The target is a YwqK family antitoxin from a Mucilaginibacter toxin-antitoxin system.

Target sequence: MGLIVTYDDVQQRGTDSGGGIIYYYKGFPLTGMIRETVDGIVVGESEFTDGHIGGVQRLFYSSGQIEEEYTIWFNKLEGTFTEWDKNGNVTSQTYWKNGVQIG

Starting nanobody, numbered sequentially along the chain: QVQLQESGGGLVQPGGSLRLSCAASGFISRKSVLSWVRQAPGEGREWVSSISLITGRTFYAKSVKGRFTIARDNVKNTLYLLMDSLKSDDTAVYYCAKGRGTRLDLATSWGQGTQVTVSS

Modelled complex:
Amino acid sequence: MGLIVTYDDVQQRGTDSGGGIIYYYKGFPLTGMIRETVDGIVVGESEFTDGHIGGVQRLFYSSGQIEEEYTIWFNKLEGTFTEWDKNGNVTSQTYWKNGVQIG
Amino acid sequence: QVQLQESGGGLVQPGGSLRLSCAASGFISRKSVLSWVRQAPGEGREWVSSISLITGRTFYAKSVKGRFTIARDNVKNTLYLLMDSLKSDDTAVYYCAKGRGTRLDLATSWGQGTQVTVSS
Repeated sequence: MGLIVTYDDVQQRGTDSGGGIIYYYKGFPLTGMIRETVDGIVVGESEFTDGHIGGVQRLFYSSGQIEEEYTIWFNKLEGTFTEWDKNGNVTSQTYWKNGVQIG
Repeated sequence: QVQLQESGGGLVQPGGSLRLSCAASGFISRKSVLSWVRQAPGEGREWVSSISLITGRTFYAKSVKGRFTIARDNVKNTLYLLMDSLKSDDTAVYYCAKGRGTRLDLATSWGQGTQVTVSS
């Protein structure tokens, strides 16, 4: 498991060409996961690579059940985009290559 | 689908203040990030501020941090931008947008814009 931080641990250092915020951690571009909590419950996770959003992105219901998971590389969806309902049933699963839906 | 309408723009002196509003009609998913984006004459669009509807966390461009405040009212379905200490460089058309992040190319809905002019 790699580095996990919160938004309070990082500094904004501008935006990339797609408008995404660039983050630094301890003076270096962030490579790791930013985890968000509300009332101690994880509600979101966003992976960053060299300061830019890139890797796995997750949302969670307040119950802790995963709601949504997908991967972004170079500002484009890549691989499986999965959605679940509050009971853990998959409600949507689509497939993406270089930002284009293929299934 | 959601429709967005900005208002509250106008002419102000440097150092002045304005409150922009973005009224939304229709459903806004809690997965959304709502944003303010501006465009000065002859320039590309510049991201200004965003708010996550899941966490309530706010985000600001360096050029406006400490001077602008983004806020929402879920009951009125309205997004606000409170602008203080305005400078001539803040002159632009201001748009609100709905998307999945601060990324402009991921925005799914845009308003028509409201003009802010800062001049003496």

Every structure and outcome here reflects a computer model's prediction of the interface rather than a measurement.

## Variant 1: L104->P

L104, in the binder's CDR3, forms a hydrogen bond from its backbone to that of target G18. Per the model, L104->P probably lowers affinity. The variant has no reliable placement, so its contacts cannot be read. Proline lacks an amide hydrogen and restricts the backbone, which this version of the loop may accommodate poorly. The starting design remains the baseline.

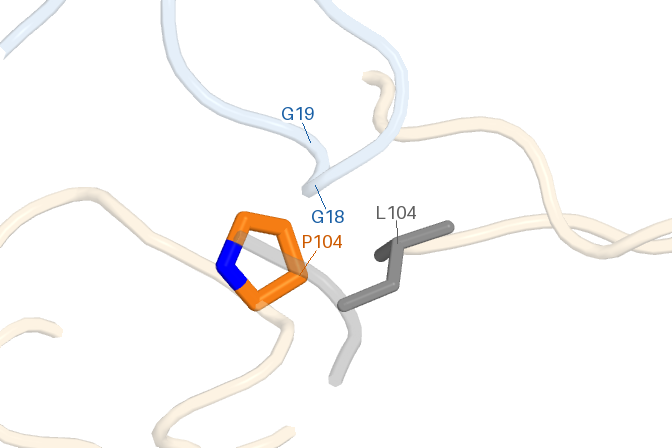
L104->P near target G18 and G19, with the old side chain gray, the new one orange and target residues blue. These views use one predicted model apiece and draw its polar contacts as dashes; the description keeps to bonds found in a majority of the models.

## Variant 2: R30->F

R30, in CDR1, makes a salt bridge with target E67. The R30->F variant's predicted affinity decreases, and its position on the target is uncertain. Phenylalanine cannot pair with a carboxylate, so the lost charge is a likely cause. R30 stays.

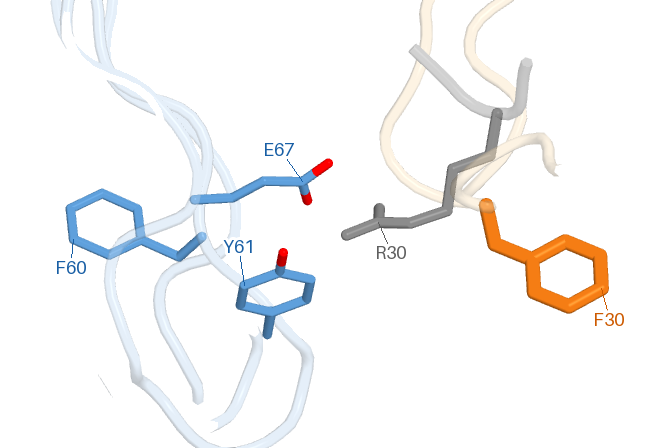
R30->F beside target F60, Y61 and E67.

## Variant 3: T55->S

A change is made to CDR2: T55->S. The threonine hydrogen-bonds to target E36 and rests against E36 and V38. The predicted outcome for binding is a large improvement.

Serine keeps the bond and the packing at E36 but gives up V38. The hydroxyl seems to be the useful part, while threonine's methyl may crowd the site. S55 enters the baseline.

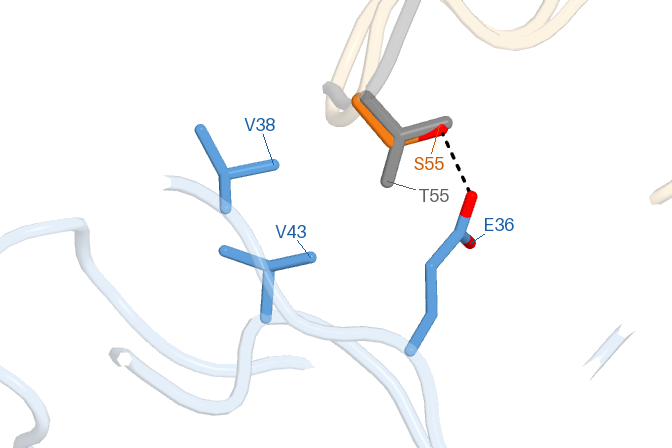
T55->S with target E36, V38 and V43.

## Variant 4: L104->P

In the S55 baseline, binder L104 has its backbone bond to target G18 and also lies against G19. The model suggests that L104->P weakens binding. Proline loses the bond and only grazes G19, so in this setting it apparently offers little in exchange. The change is dropped.

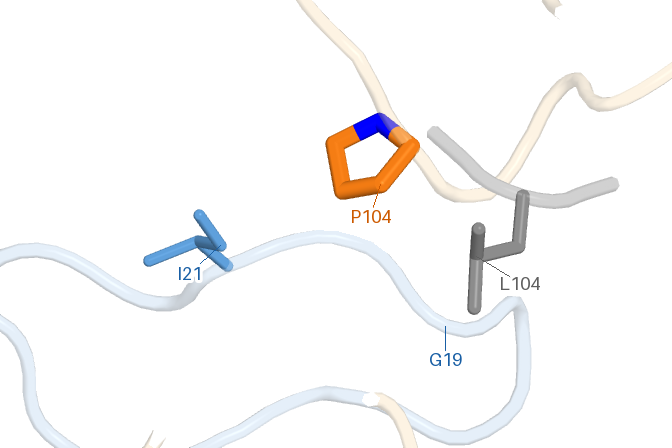
L104->P near target G19 and I21, with the old binder laid onto the new pose.

## Variant 5: R30->Y

Tyrosine replaces the CDR1 arginine that pairs with target E67. The R30->Y variant's computed affinity falls sharply, and no dependable binding arrangement emerges. Both aromatic replacements have lost ground, which suggests that a ring, even one bearing a hydroxyl, is a poor substitute for positive charge here. The baseline keeps R30.

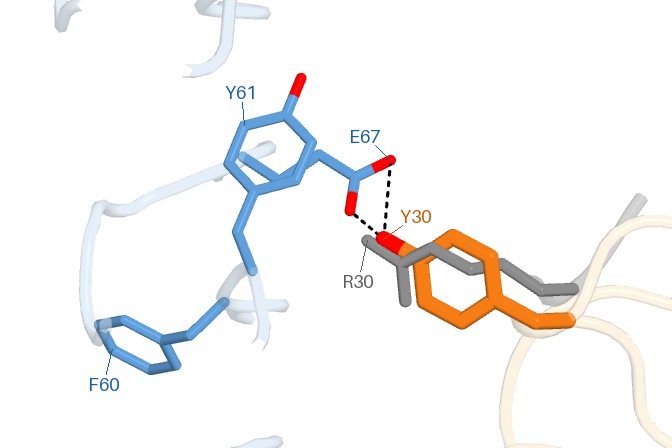
R30->Y beside target F60, Y61 and E67.

## Variant 6: F59->L

The binder receives F59->L in CDR2, where the phenylalanine sits against target Y7 and I21. The modelled outcome for binding is a steep decline. The model cannot place this variant with confidence. Leucine is still hydrophobic, but it probably lacks the broad, flat face needed to cover this patch. F59 is retained.

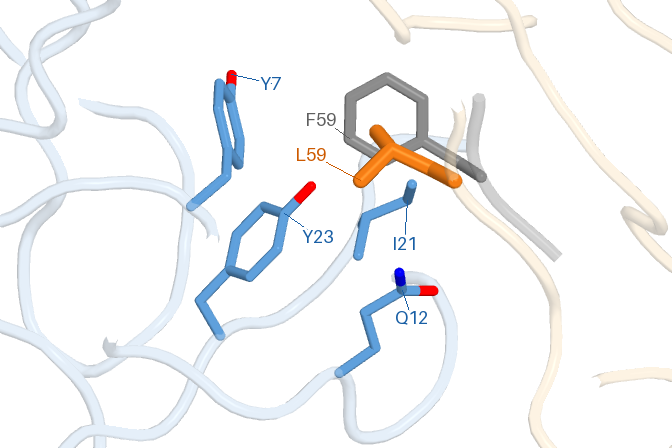
F59->L among target Y7, Q12, I21 and Y23.

## Variant 7: K31->R

K31, in CDR1, lies against target L59, E67 and E68 and forms salt bridges with E67, E68 and E83. Per the model, K31->R probably reduces affinity.

Arginine keeps the contacts with target L59 and E67 but loses those with E68 and E83. The charge is the same, so its bulkier tip may fit the acidic cluster less well in this baseline. K31 stays.

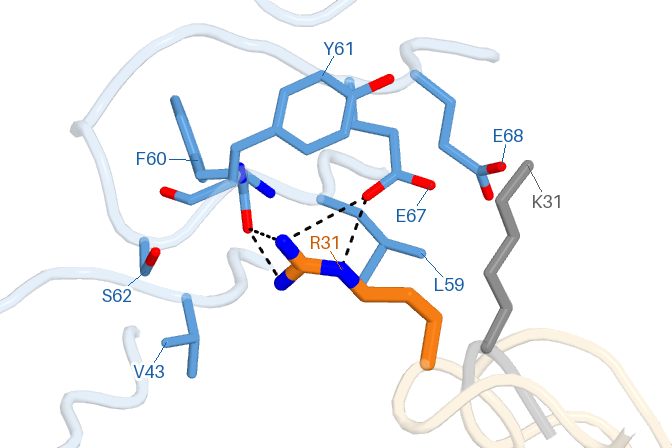
K31->R with nearby target residues including L59, E67 and E68.

## Variant 8: G101->T

G101, in CDR3, has no consistent contact with the target. The G101->T variant's predicted affinity increases.

Threonine makes no lasting contact either, but binder R103 gains packing against target G18 and G20. The benefit therefore looks indirect: replacing flexible glycine with a branched residue may steady the loop and position its neighbours. T101 joins S55 in the baseline.

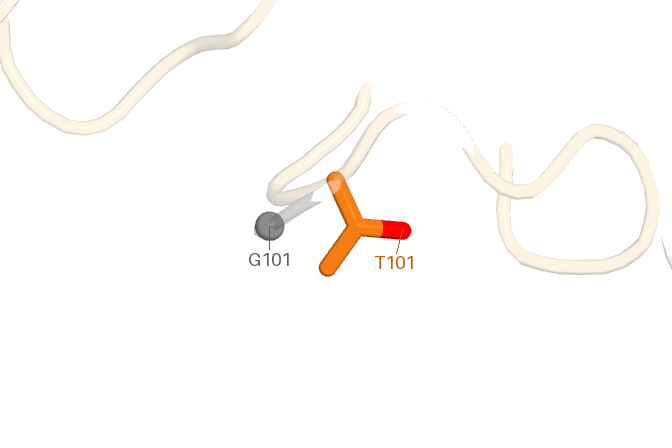
G101->T, with no target residue close enough to be drawn.

## Variant 9: R57->I

A change is made at a CDR2 residue that leans on target Y7 and forms a salt bridge with D8: R57->I. The expected outcome for binding is a large decline.

Isoleucine touches target Y7 and E36, and binder R100 picks up target F81, but the D8 bridge is gone. The added packing apparently cannot replace that charge pair. The baseline is unchanged.

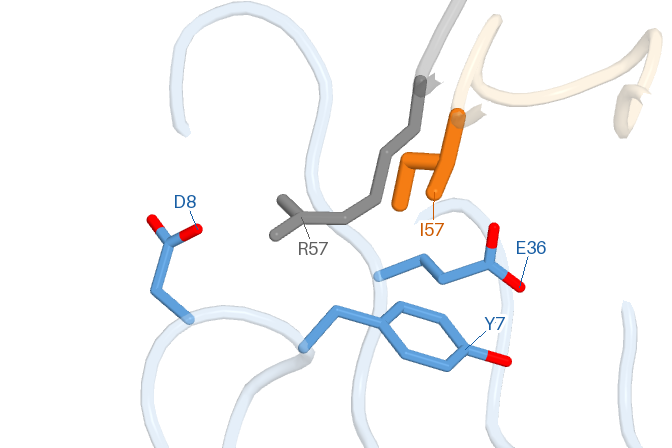
R57->I with target Y7, D8 and E36.

## Variant 10: L104->P

With T101 now in CDR3, binder L104 still bonds through its backbone to target G18. Per the model, L104->P probably boosts affinity.

Proline gives up that bond and settles against target G19. This design differs from variant 4 only by T101, so the threonine plausibly favors a loop shape that proline can fit and stiffen. The value of a change can depend on nearby residues. P104 is carried forward.

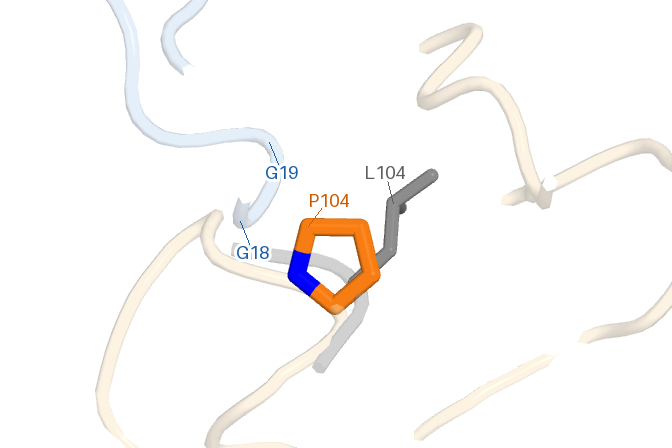
L104->P beside target G18 and G19.

## Variant 11: S55->E

Binder S55 touches target E36 and hydrogen-bonds to it. The S55->E variant's modelled affinity drops greatly, leaving no trustworthy pose. Glutamate would put a longer, negatively charged side chain beside an acid, so repulsion and crowding are both plausible. Crowding would also fit the preference for serine over threonine. S55 stays.

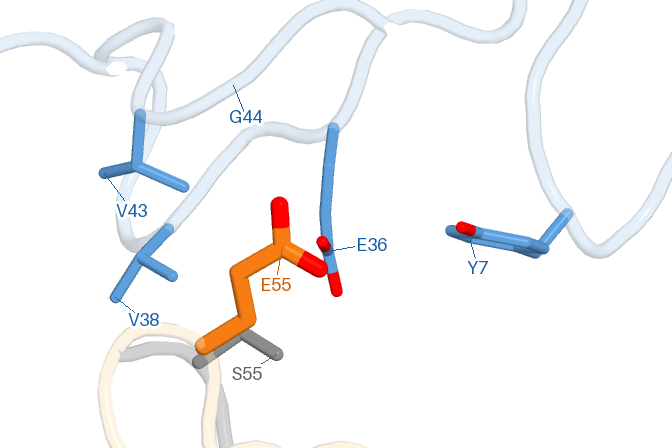
S55->E near target E36, V38 and V43, with the variant laid onto the earlier design's pose.

## Variant 12: F59->Y

The change F59->Y adds a hydroxyl to the CDR2 ring that contacts target Y7 and I21. The predicted outcome for binding is a large loss. The complex is too uncertain to inspect, but the hydroxyl may clash or be buried without a partner. Together with the leucine result, this suggests a site selective for phenylalanine's shape. F59 remains.

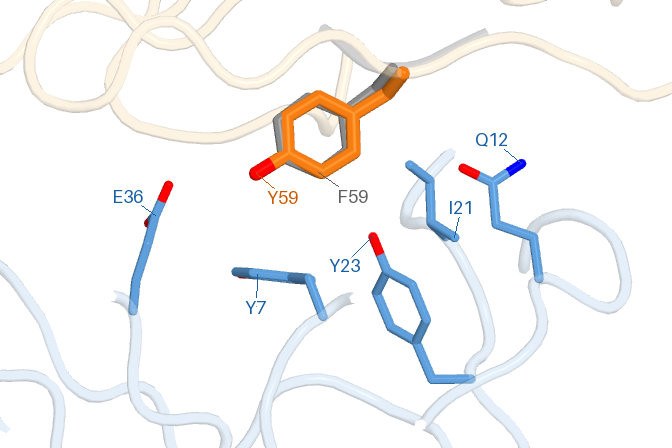
F59->Y with surrounding target residues including Y7, I21 and Y23.

## Variant 13: D105->L

D105, in CDR3, rests on target G18, and their backbones share a hydrogen bond. According to the model, D105->L probably lowers affinity a great deal.

Leucine contacts target G19 instead. Binder W47 gains contact with target Q12, but binder T102 and P104 lose target I21 and G19, respectively. The change seems to dislodge a stretch of CDR3 and is not kept.

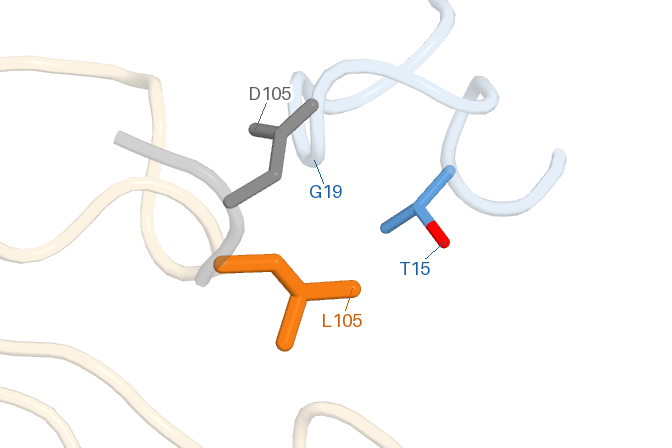
D105->L near target T15 and G19, with the old binder laid onto the new pose.

## Variant 14: D105->P

Proline replaces the same aspartate, whose backbone bonds to target G18. The D105->P variant's expected affinity decreases markedly, and the model settles on no convincing pose. A second proline directly after P104 may overconstrain the loop. As with leucine, a disturbed CDR3 shape is a plausible cause. D105 stays.

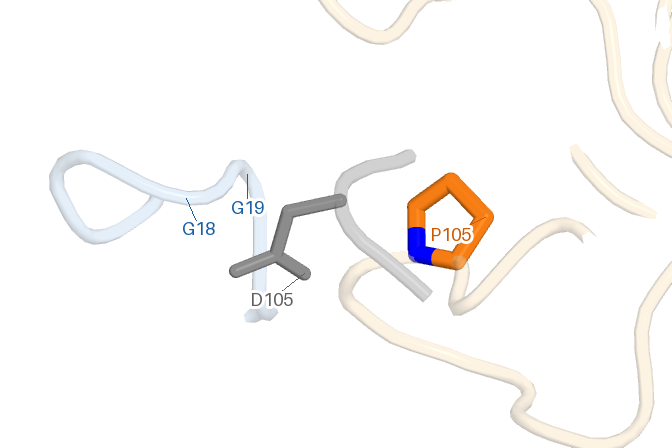
D105->P near target G18 and G19, with the variant laid onto the earlier design's pose.

## Variant 15: R103->L

A change is made to CDR3: R103->L. The arginine forms a salt bridge with target D16, touches G20 and N75, and hydrogen-bonds to N75. The computed outcome for binding is an improvement.

Leucine gives up the polar bonds, keeps target G20 and N75, and reaches I53 and I72. Elsewhere, binder R100 gains packing with target E68 and a bridge to E83, and binder L106 meets target I72. Binder K31 loses its bridge to target E67, and binder D105 leaves target G18. Covering the isoleucines probably helps outweigh these losses. L103 enters the baseline.

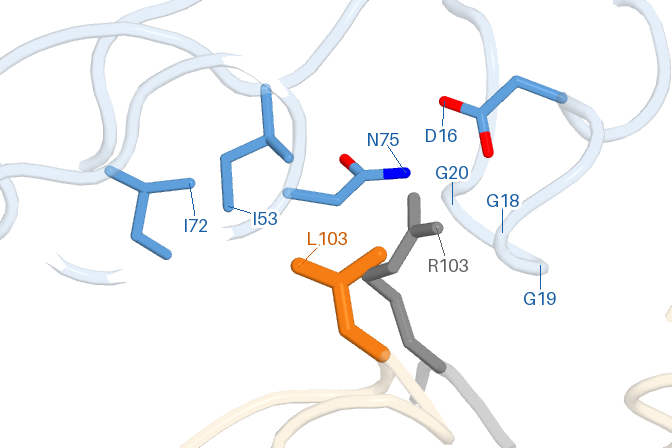
R103->L among target residues including D16, G20, I53, I72 and N75.

## Variant 16: L106->W

L106, in CDR3, now lies against target I72. Per the model, L106->W probably cuts affinity sharply.

Tryptophan spreads over target Y70, I72, N75, K76 and L77 and hydrogen-bonds to the N75 backbone, while binder K31 gains packing with target E68. However, binder R100 loses its bridge to target E83, and binder T102 loses target I21. The large ring may win its contacts by displacing the rest of the loop. L106 is retained.

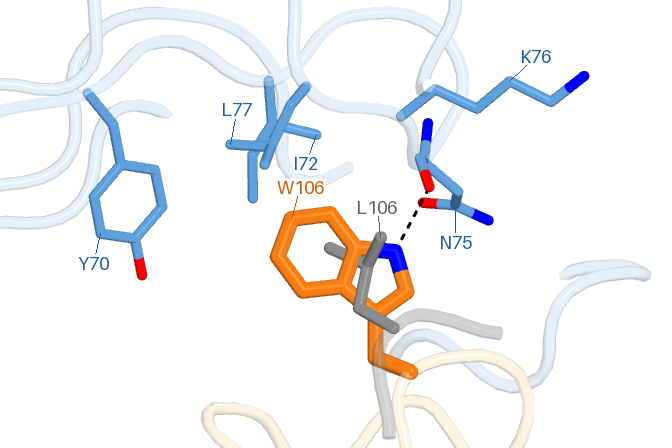
L106->W with target Y70, I72, N75, K76 and L77.

## Variant 17: K31->R

In the current baseline, binder K31 touches target L59 and E67 and pairs with E68 and E83. The K31->R variant's predicted affinity is roughly maintained.

Unlike in variant 7, arginine holds these contacts, and it adds a bridge to target E67. Binder R100 loses its bridge to target E83 and shifts its packing from E68 to Y70 and F81. The gains and losses may cancel as the two arginines share the acidic cluster. The baseline keeps K31.

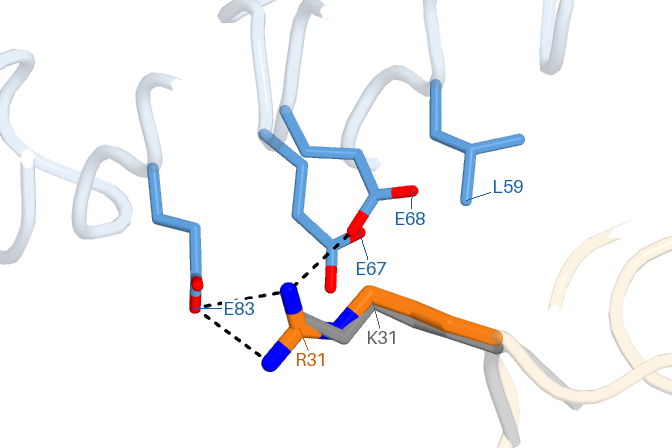
K31->R with target L59, E67, E68 and E83.

## Variant 18: R57->M

The binder receives R57->M, replacing the CDR2 arginine that contacts target Y7 and pairs with D8. The modelled outcome for binding is a large decline.

Methionine preserves the Y7 contact but not the salt bridge, and binder I54 loses target L59. As with isoleucine, the missing positive charge is the likely problem. R57 stays.

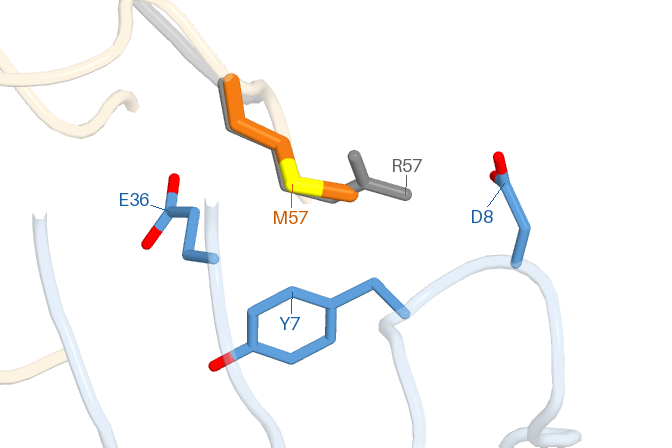
R57->M with target Y7, D8 and E36.

## Final design

The best design carries T55->S/G101->T/R103->L/P104->L. It is predicted to bind far better than the start, with a confidently modelled interface.

Final sequence: QVQLQESGGGLVQPGGSLRLSCAASGFISRKSVLSWVRQAPGEGREWVSSISLISGRTFYAKSVKGRFTIARDNVKNTLYLLMDSLKSDDTAVYYCAKGRTTLPDLATSWGQGTQVTVSS

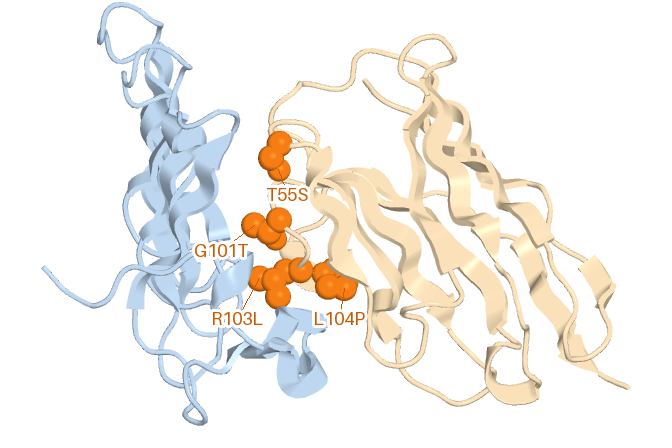
The whole final complex, with the target pale blue, the binder pale orange and side chains that differ from the start as orange spheres.

## What the predictions favor

The predictions favor positive side chains facing the target's acids: binder R30 at target E67, K31 and R100 at target E68 and E83, and R57 at target D8. At position 31, arginine at best matches lysine. Binder position 55 does best with a small hydroxyl side chain beside target E36, and position 59 with phenylalanine against target Y7 and I21. Binder W47, I54, Y60 and T102 also contact the target but, like R100, are not varied.

In CDR3, the model favors T101, apparently for loop shape, and P104 only once T101 is present. Medium-sized hydrophobic residues suit the nearby surface, with binder L103 on target I53 and I72, and binder L106 also on I72.

The predictions argue against uncharged replacements at binder positions 30 and 57, extra bulk or negative charge at 55, leucine or tyrosine at 59, leucine or proline in place of D105, and tryptophan at 106.